The starting design is a helical minibinder of 94 residues, and its target is a bacterial DUF4326 domain-containing protein.

Target: MPQTKVVNVNRDQYDVYIGRGSIWGNPFRIGVDGTRKEVIDKYRIYLENNEKLLYHLQTLRGKRLGCYCKPKDCHGDVIVNTLNNVLGI

Starting design: DEEEELEDLIKDLLSDFQPYGLAGRPKVFEWLFETAKKQIPTLAKLSPIERYLFLIKFIKKIFKEKPEYAKVFKKMEKKMDELEAEFEEKVKKQ

Modelled complex:
């Protein structure tokens, strides 16, 4: 089974866009809502409390998740880690 | 550094416009980034919220003036106007 991973929409082929404008987007903005690390942490809490998104999380399994962020850390890493923790070990 | 911060700001704003067909257009990102580098001295004087507002206005201007992107600009113009209004309000509140 292919592993779920985050890719850059301008560098790689992707299956699902996860940036702002999609249901997966991070509503927190760097510089407005905190540092990169802080907005990623805010997204983790946001996702954990969003039952609708958590129920749909399995639709991302095995797919290339597209955003503008890579190679830098982003909310896509939270999604991948959540999939691993909910559906894996 | 200032170029890295500019890159982050542009990437964040381009995320807002992805539904209008910007994903997978690396030449648009490259052109926007290189053009916006000239604005770094101005951006350095601004607060983080003011930087977003400045870049929204800047993007509206340069996309409107570039014929090959006029069609893309037309699709995203309403969203850009909404973001501009949102950040104008945020600037007033800071």
């Amino acid at each position: 089974m292919p592993q779920t991973k985050v890719v850059n929409v301008n560098r790689d082929q992707y299956d699902v866009y996860i940036g702002r404008g999609s249901i997966w987007g991070n509503p927190f903005r760097i510089g407005v809502d905190g540092t990169r690390k802080e907005v990623i942490d805010k997204y983790r809490i946001y996702l954990e409390n969003n039952e609708k998104l958590l129920y749909h999380l399995q639709t991302l399994r095995g797919k290339r998740l597209g955003c503008y962020c890579k190679p830098k850390d982003c909310h896509g890493d939270v999604i991948v880690n959540t999939l691993n923790n909910v559906l894996g070990i | 550094d200032e170029e890295e911060e500019l890159e982050d700001l542009i990437k964040d704003l381009l995320s807002d416009f992805q539904p209008y067909g910007l994903a997978g257009r690396p030449k648009v990102f490259e052109w926007l980034f290189e053009t916006a580098k000239k604005q770094i001295p101005t951006l350095a004087k601004l607060s983080p919220i003011e930087r977003y507002l400045f870049l929204i206005k800047f993007i509206k201007k340069i996309f409107k003036e570039k014929p090959e992107y006029a069609k893309v600009f037309k699709k995203m113009e309403k969203k850009m106007d909404e973001l501009e209004a949102e950040f104008e309000e945020k600037v007033k509140k800071q």

The binder's first helix lies along a surface made mostly of loops. Its E4, D8, D12 and D16 form salt bridges among target R20, R29, R36 and K72. The following binder loop reaches target V9, N10 and Y68, while the third helix meets target R29 through V32. All structures and effects described here are computed, and none has been confirmed by experiment.

## Variant 1: E4→Y, P48→R

Binder E4 packs against target K72 and forms a salt bridge with it, while P48 rests on target G31. Together the substitutions are predicted to weaken binding. Y4 still lies against K72, and R48 packs on target I30 and G31, hydrogen bonding to the I30 backbone. Losing an acid beside a basic patch may be the cost, although binder E7 picks up a salt bridge to K72.

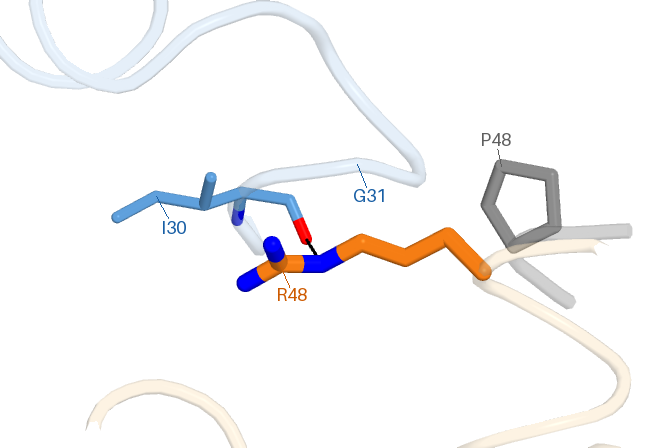
P48→R beside target I30 and G31, with the old side chain gray, the new one orange and target residues blue. In every panel, a dashed line is a polar contact in that particular model; a bond that most other predictions lack is treated as absent in the text.

## Variant 2: V28→A, K57→R

Neither V28, in the binder's second helix, nor K57, in its third, makes steady contact with the target. The pair is predicted to strengthen binding and is carried forward. The new residues also stay off the target, but binder S15 gains a hydrogen bond to target R20, and the L22 backbone bonds to target N10 and Y68. The effect is probably indirect, perhaps through how the helices settle.

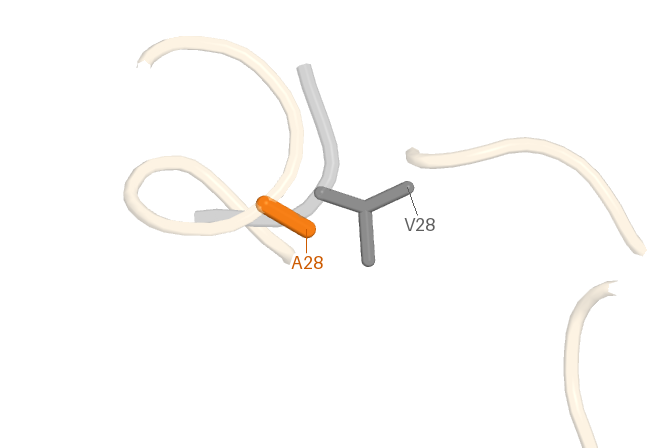
V28→A, with no target residue close enough to be drawn.

## Variant 3: P19→K, I49→P

P19, in the binder's loop, has no steady partner, and I49 only brushes target V32. Predicted binding weakens sharply. P49 packs on V32 and K19 finds no partner, while binder L22 loses its backbone bonds and A23 leaves target V9. Moving prolines can reshape a backbone, which may have unsettled the loop.

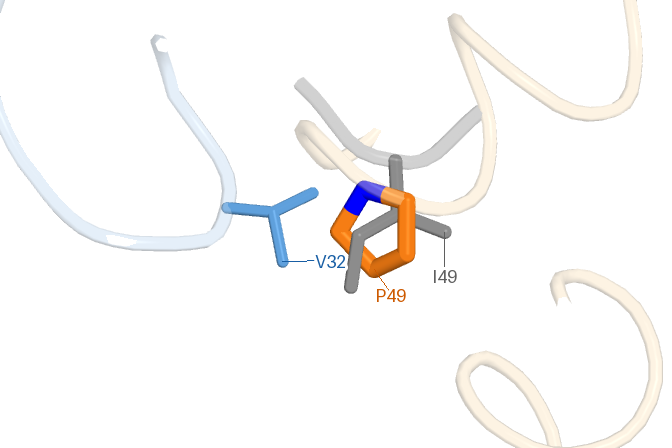
I49→P beside target V32.

## Variant 4: S15→D, P19→K, A44→M

Binder S15 hydrogen bonds to target Y17, R20 and G21, mostly through its backbone. P19 and A44 have no lasting target contacts. This combination is predicted to strengthen binding and becomes the best design so far.

D15 hydrogen bonds to target Y17 and the R20 backbone, and packs against G19, R20 and Y68. K19 now bonds to the target G21 backbone, while M44 stays clear. Binder D12 gives up target R29 for the I30 backbone. Aspartate plausibly suits this spot because its short side chain accepts hydrogen bonds near a positive residue, though the credit cannot be divided among the substitutions.

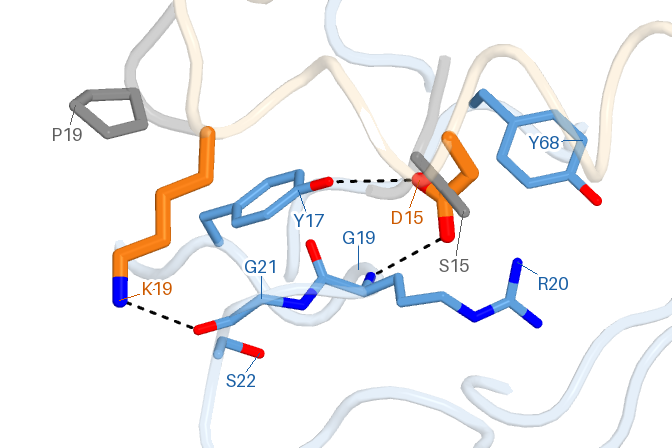
S15→D and P19→K among target Y17, G19, R20, G21, S22 and Y68.

## Variant 5: D12→Q, P48→I

Binder D12 forms a salt bridge and a backbone hydrogen bond with target R20, and also holds I30. P48 sits on target G31 and V32. The variant is predicted to weaken binding greatly. Q12 keeps the bond to the I30 backbone and packs on target R29 but loses R20, and I48 retains only G31. A neutral amide cannot replace the charge pairing, a likely part of the loss.

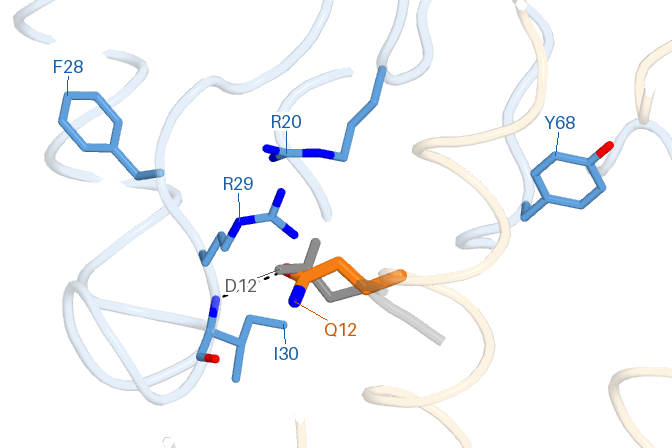
D12→Q with target R20, F28, R29, I30 and Y68.

## Variant 6: Q18→G, I49→P

Q18, at the end of the binder's first helix, leans on target Y17, and I49 grazes target V32. Predicted binding is essentially unchanged, so neither substitution is kept. G18 and P49 make only faint contact. The backbones of binder L22 and A23 gain bonds to target Y68, perhaps offsetting packing lost by K11 and D15. Both substitutions of variant 3 are present here, so their cost there seems to depend on context.

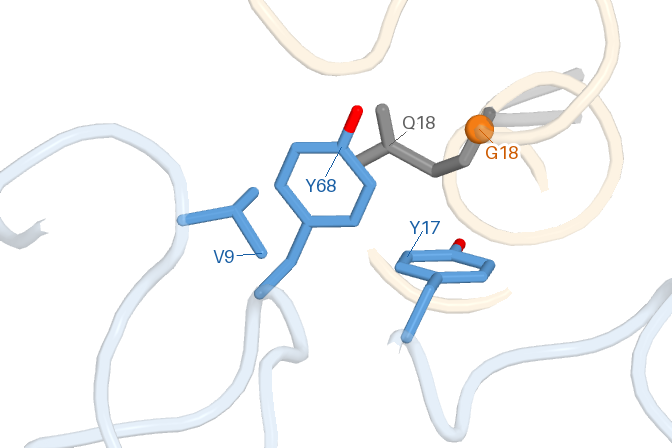
Q18→G near target V9, Y17 and Y68.

## Variant 7: Q18→G, A70→E, K90→M

The removal of Q18, which rests on target Y17, now comes with changes to A70 and K90, fourth-helix residues without steady target contacts. The prediction again hardly moves, and the best design so far stands. E70 touches nothing on the target, M90 skims V32, and the shifts around Y68 recur. The glutamine side chain appears dispensable.

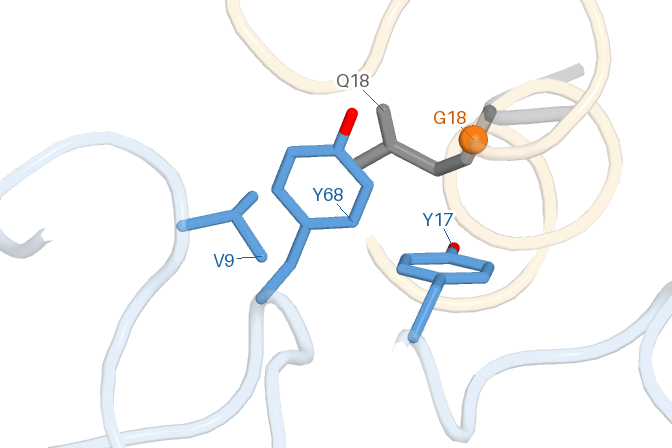
Q18→G with target V9, Y17 and Y68.

## Variant 8: D8→E, P26→F, I49→L

Binder D8 pairs with target R36 and K72 and packs on I30. P26 rests on target N10, and I49 is at the edge of V32. These substitutions are predicted to weaken binding severely. No reliable pose emerges, so contacts cannot explain the result. A longer acid at position 8 or a bulky ring at 26 might fit poorly.

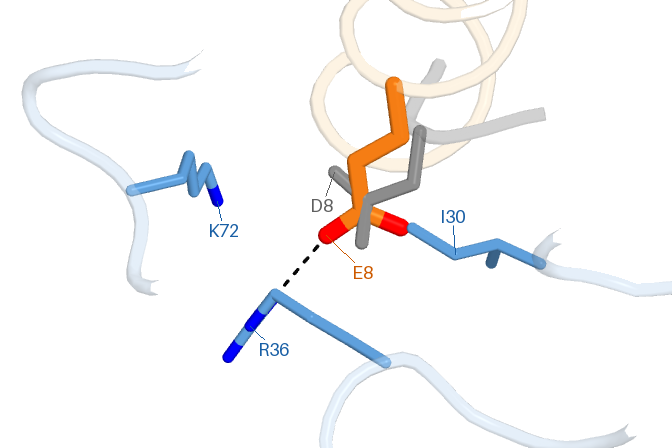
D8→E near target I30, R36 and K72.

## Variant 9: K11→I, R25→S, F33→Y

Binder K11 lies against target Y68, R25 just reaches target N10, and F33 has no steady target contact. A large drop in binding strength is predicted. None of the new residues holds the target. Binder E4 also loses its salt bridge to target K72, and D15 its packing on G19 and Y68, suggesting that the first helix has shifted.

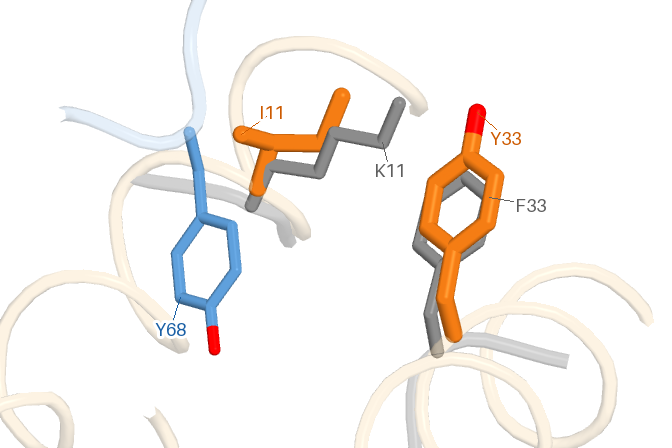
K11→I and F33→Y, shown with target Y68.

## Variant 10: E4→Y, D12→Y, D16→I

These first-helix acids all form salt bridges: E4 with target K72, D12 with R20, and D16 with R20 and R29. Replacing them is predicted to weaken binding drastically. The binder has no dependable placement, so new contacts cannot be read. Stripping so much negative charge from a face that meets basic residues is the likely cause.

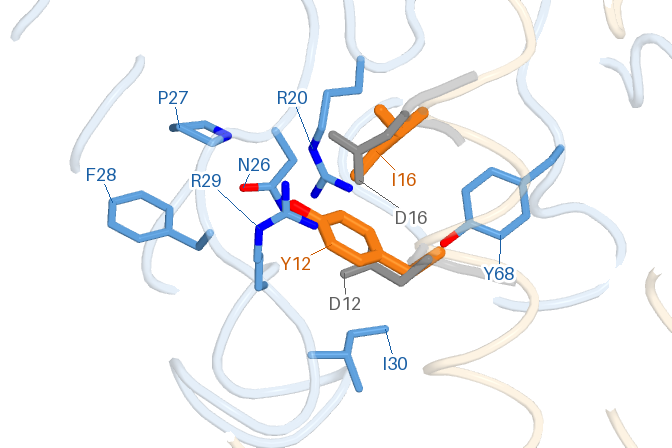
D12→Y and D16→I, laid onto the earlier design's pose, with target R20, N26, P27, F28, R29, I30 and Y68.

## Variant 11: F29→L, Y52→L

Binder F29 lightly touches target N10 and Y68. Y52 packs on target R29 and V32 and hydrogen bonds to the I30 backbone. Binding is predicted to be much weaker. L29 is out of steady contact, L52 keeps only V32, and binder E4 and D12 lose bonds too. Leucine has neither tyrosine's reach nor its hydroxyl, which may leave this target loop poorly held.

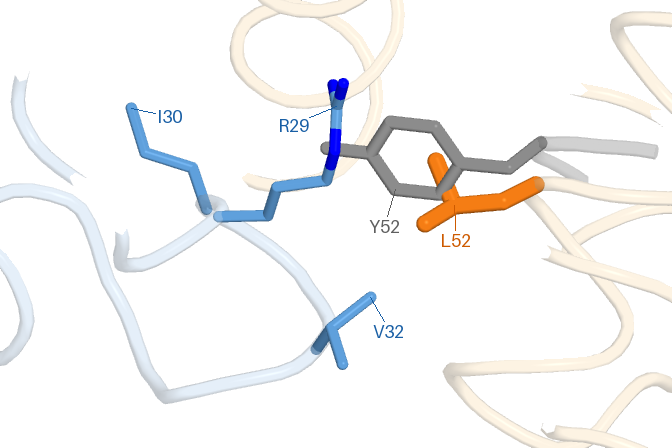
Y52→L beside target R29, I30 and V32.

## Variant 12: E4→Y, D15→L, F29→G

Binder E4 pairs with target K72, D15 bonds to target Y17 and the R20 backbone, and F29 brushes target N10 and Y68. The changes are predicted to weaken binding substantially. Y4 makes only a hydrogen bond to K72, L15 only packs on Y68, and G29 has no partner. Binder K11 ends up near the like-charged K72. Lost polar contacts probably matter, and glycine may also loosen the second helix.

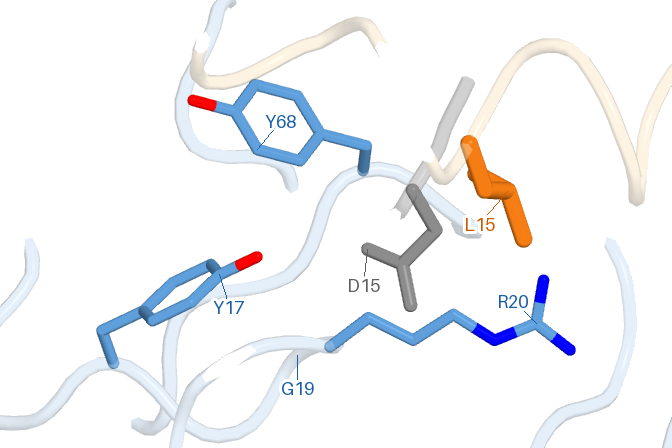
D15→L among target Y17, G19, R20 and Y68.

## Variant 13: K11→S, A23→Q, Y52→F

Binder K11 rests on target Y68, A23 grazes target Y14, and Y52 holds target R29, I30 and V32. Predicted binding falls steeply. Q23 gains hydrogen bonds to target N10 and Y68, but S11 merely skims K72. F52 keeps the ring's packing without the bond to I30. The missing hydroxyl may contribute, though binder E4, D12 and D15 also lose bonds.

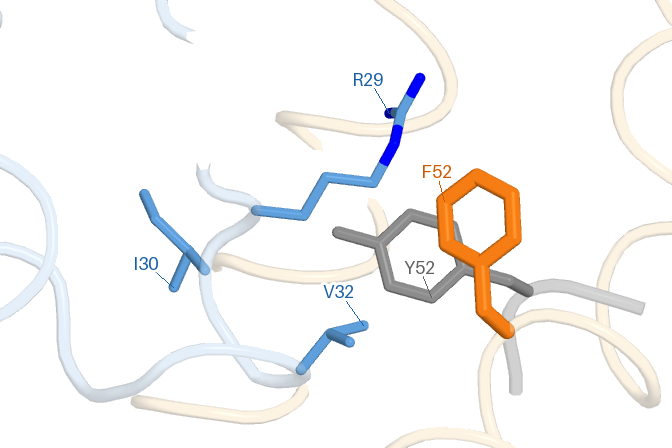
Y52→F with target R29, I30 and V32.

## Variant 14: D16→Q, Y52→E

Binder D16 bridges target R20 and R29, and the Y52 ring lies against R29 and V32. This pair is predicted to weaken binding heavily. No trustworthy pose is found, leaving the cause uncertain. Glutamine cannot form salt bridges, and glutamate, though attracted to arginine, lacks a broad packing surface.

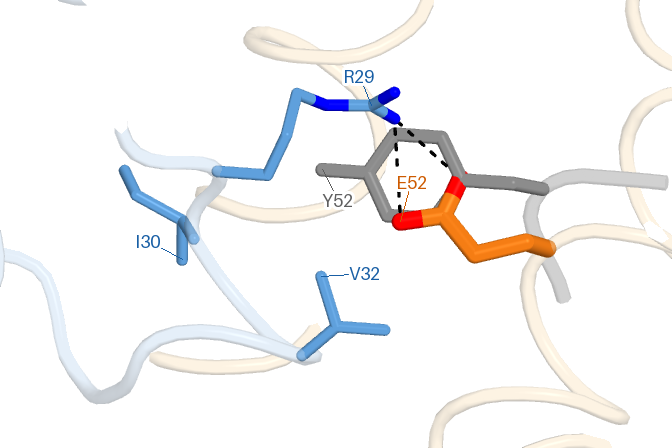
Y52→E near target R29, I30 and V32.

## Variant 15: K11→H, D15→A, F87→E

Binder K11 and D15 both touch target Y68, with D15 also bonding to Y17 and R20. F87 packs on target R29. The prediction is for far weaker binding. H11 lies against target K72, and A15 scarcely reaches Y68. E87 forms a salt bridge with R29, but binder D16 loses its own. The new charge pair seems a poor trade for the first helix's lost bonds.

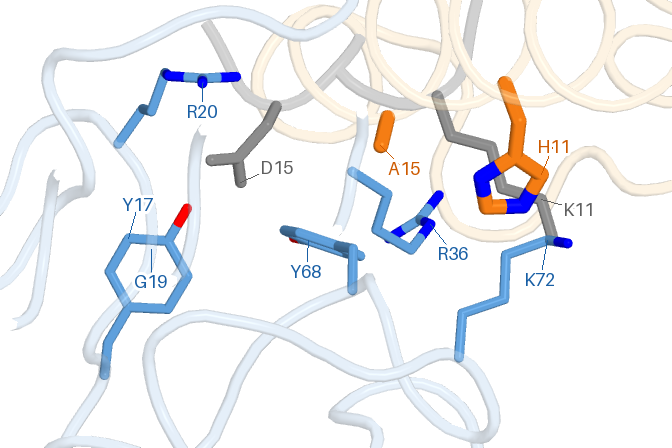
D15→A and K11→H with target Y17, G19, R20, R36, Y68 and K72.

## Variant 16: D16→F, K19→Y, Y52→R

Binder D16 pairs with target R20 and R29, K19 bonds to the target G21 backbone, and Y52 spans target R29 to V32. Here the substitutions are predicted to weaken binding markedly. F16 packs on R20 and Y19 on target Y17 and G21, but neither keeps the earlier polar bonds. R52 reproduces tyrosine's contacts, including the hydrogen bond, so that bond alone is not enough. Removing an acid and adding a positive charge beside R29 probably both hurt.

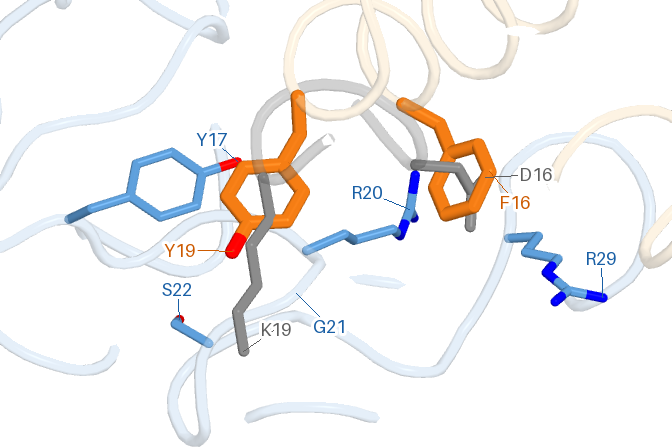
K19→Y and D16→F among target Y17, R20, G21, S22 and R29.

## Variant 17: Q18→G, A23→I, F73→Y

Binder Q18 leans on target Y17, A23 only just reaches target Y14, and F73 has no steady target contact. The set is predicted to strengthen binding and is kept. I23 packs on both Y14 and Y17, and its backbone bonds to target Y68, against which binder F29 now packs. G18 makes slight contact and Y73 none that lasts.

Variants 6 and 7 carried Q18→G without a gain, so isoleucine's hydrophobic fit against the tyrosines is the likeliest explanation. Glycine may make room for it, and a contribution from Y73 cannot be excluded.

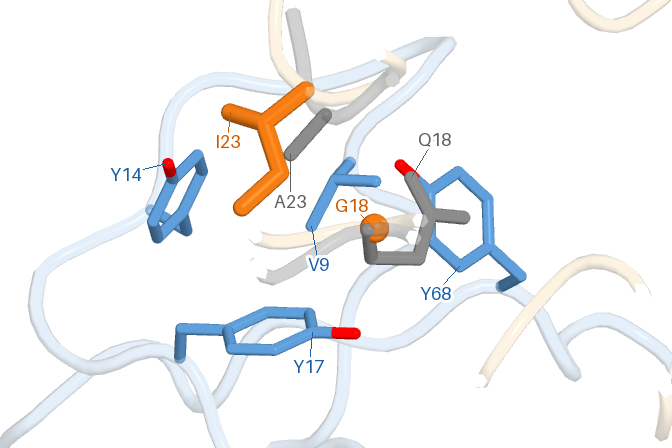
A23→I and Q18→G with target V9, Y14, Y17 and Y68.

## The resulting design

Variant 17 is the best overall, carrying S15→D, Q18→G, P19→K, A23→I, V28→A, A44→M, K57→R and F73→Y. It has a confidently modelled interface and is predicted to bind far more strongly than the starting design.

Final design: DEEEELEDLIKDLLDDFGKYGLIGRPKAFEWLFETAKKQIPTLMKLSPIERYLFLIRFIKKIFKEKPEYAKVYKKMEKKMDELEAEFEEKVKKQ

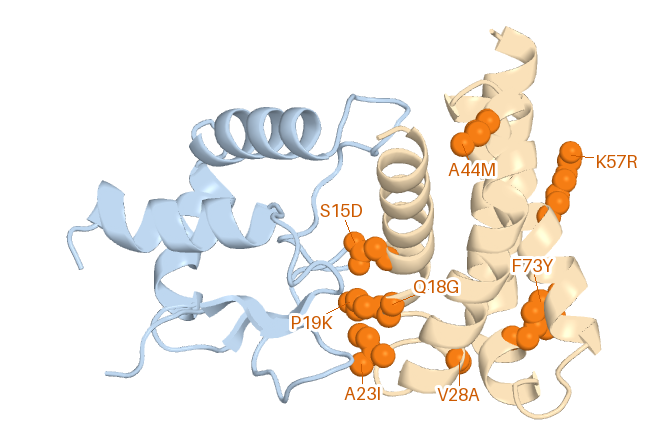
The whole final complex, with the target pale blue, the binder pale orange and side chains that differ from the start as orange spheres.

## What this target wants

The predictions favor an acidic first helix. Binder E4 and D8 pair with target R36 and K72, D12 with R20, and D16 with R20 and R29. D15 adds hydrogen bonds to target Y17 and the R20 backbone, and K19 reaches the G21 backbone.

On either side, they favor close packing. At one end, hydrophobic I23 meets target Y14 and Y17, with binder F29 on Y68 and P26 on N10. At the other, binder P48, Y52 and F87 cover target R29 through V32, with tyrosine supplying both a ring and a hydrogen bond.

Because substitutions always came in groups, the warnings apply to patterns. Every variant that neutralized one of those acids, or replaced binder K11, F29, P48 or Y52, is predicted to bind more weakly. The predictions favor keeping these side chains, and above all avoiding trades of the first helix's charge pairs for extra packing.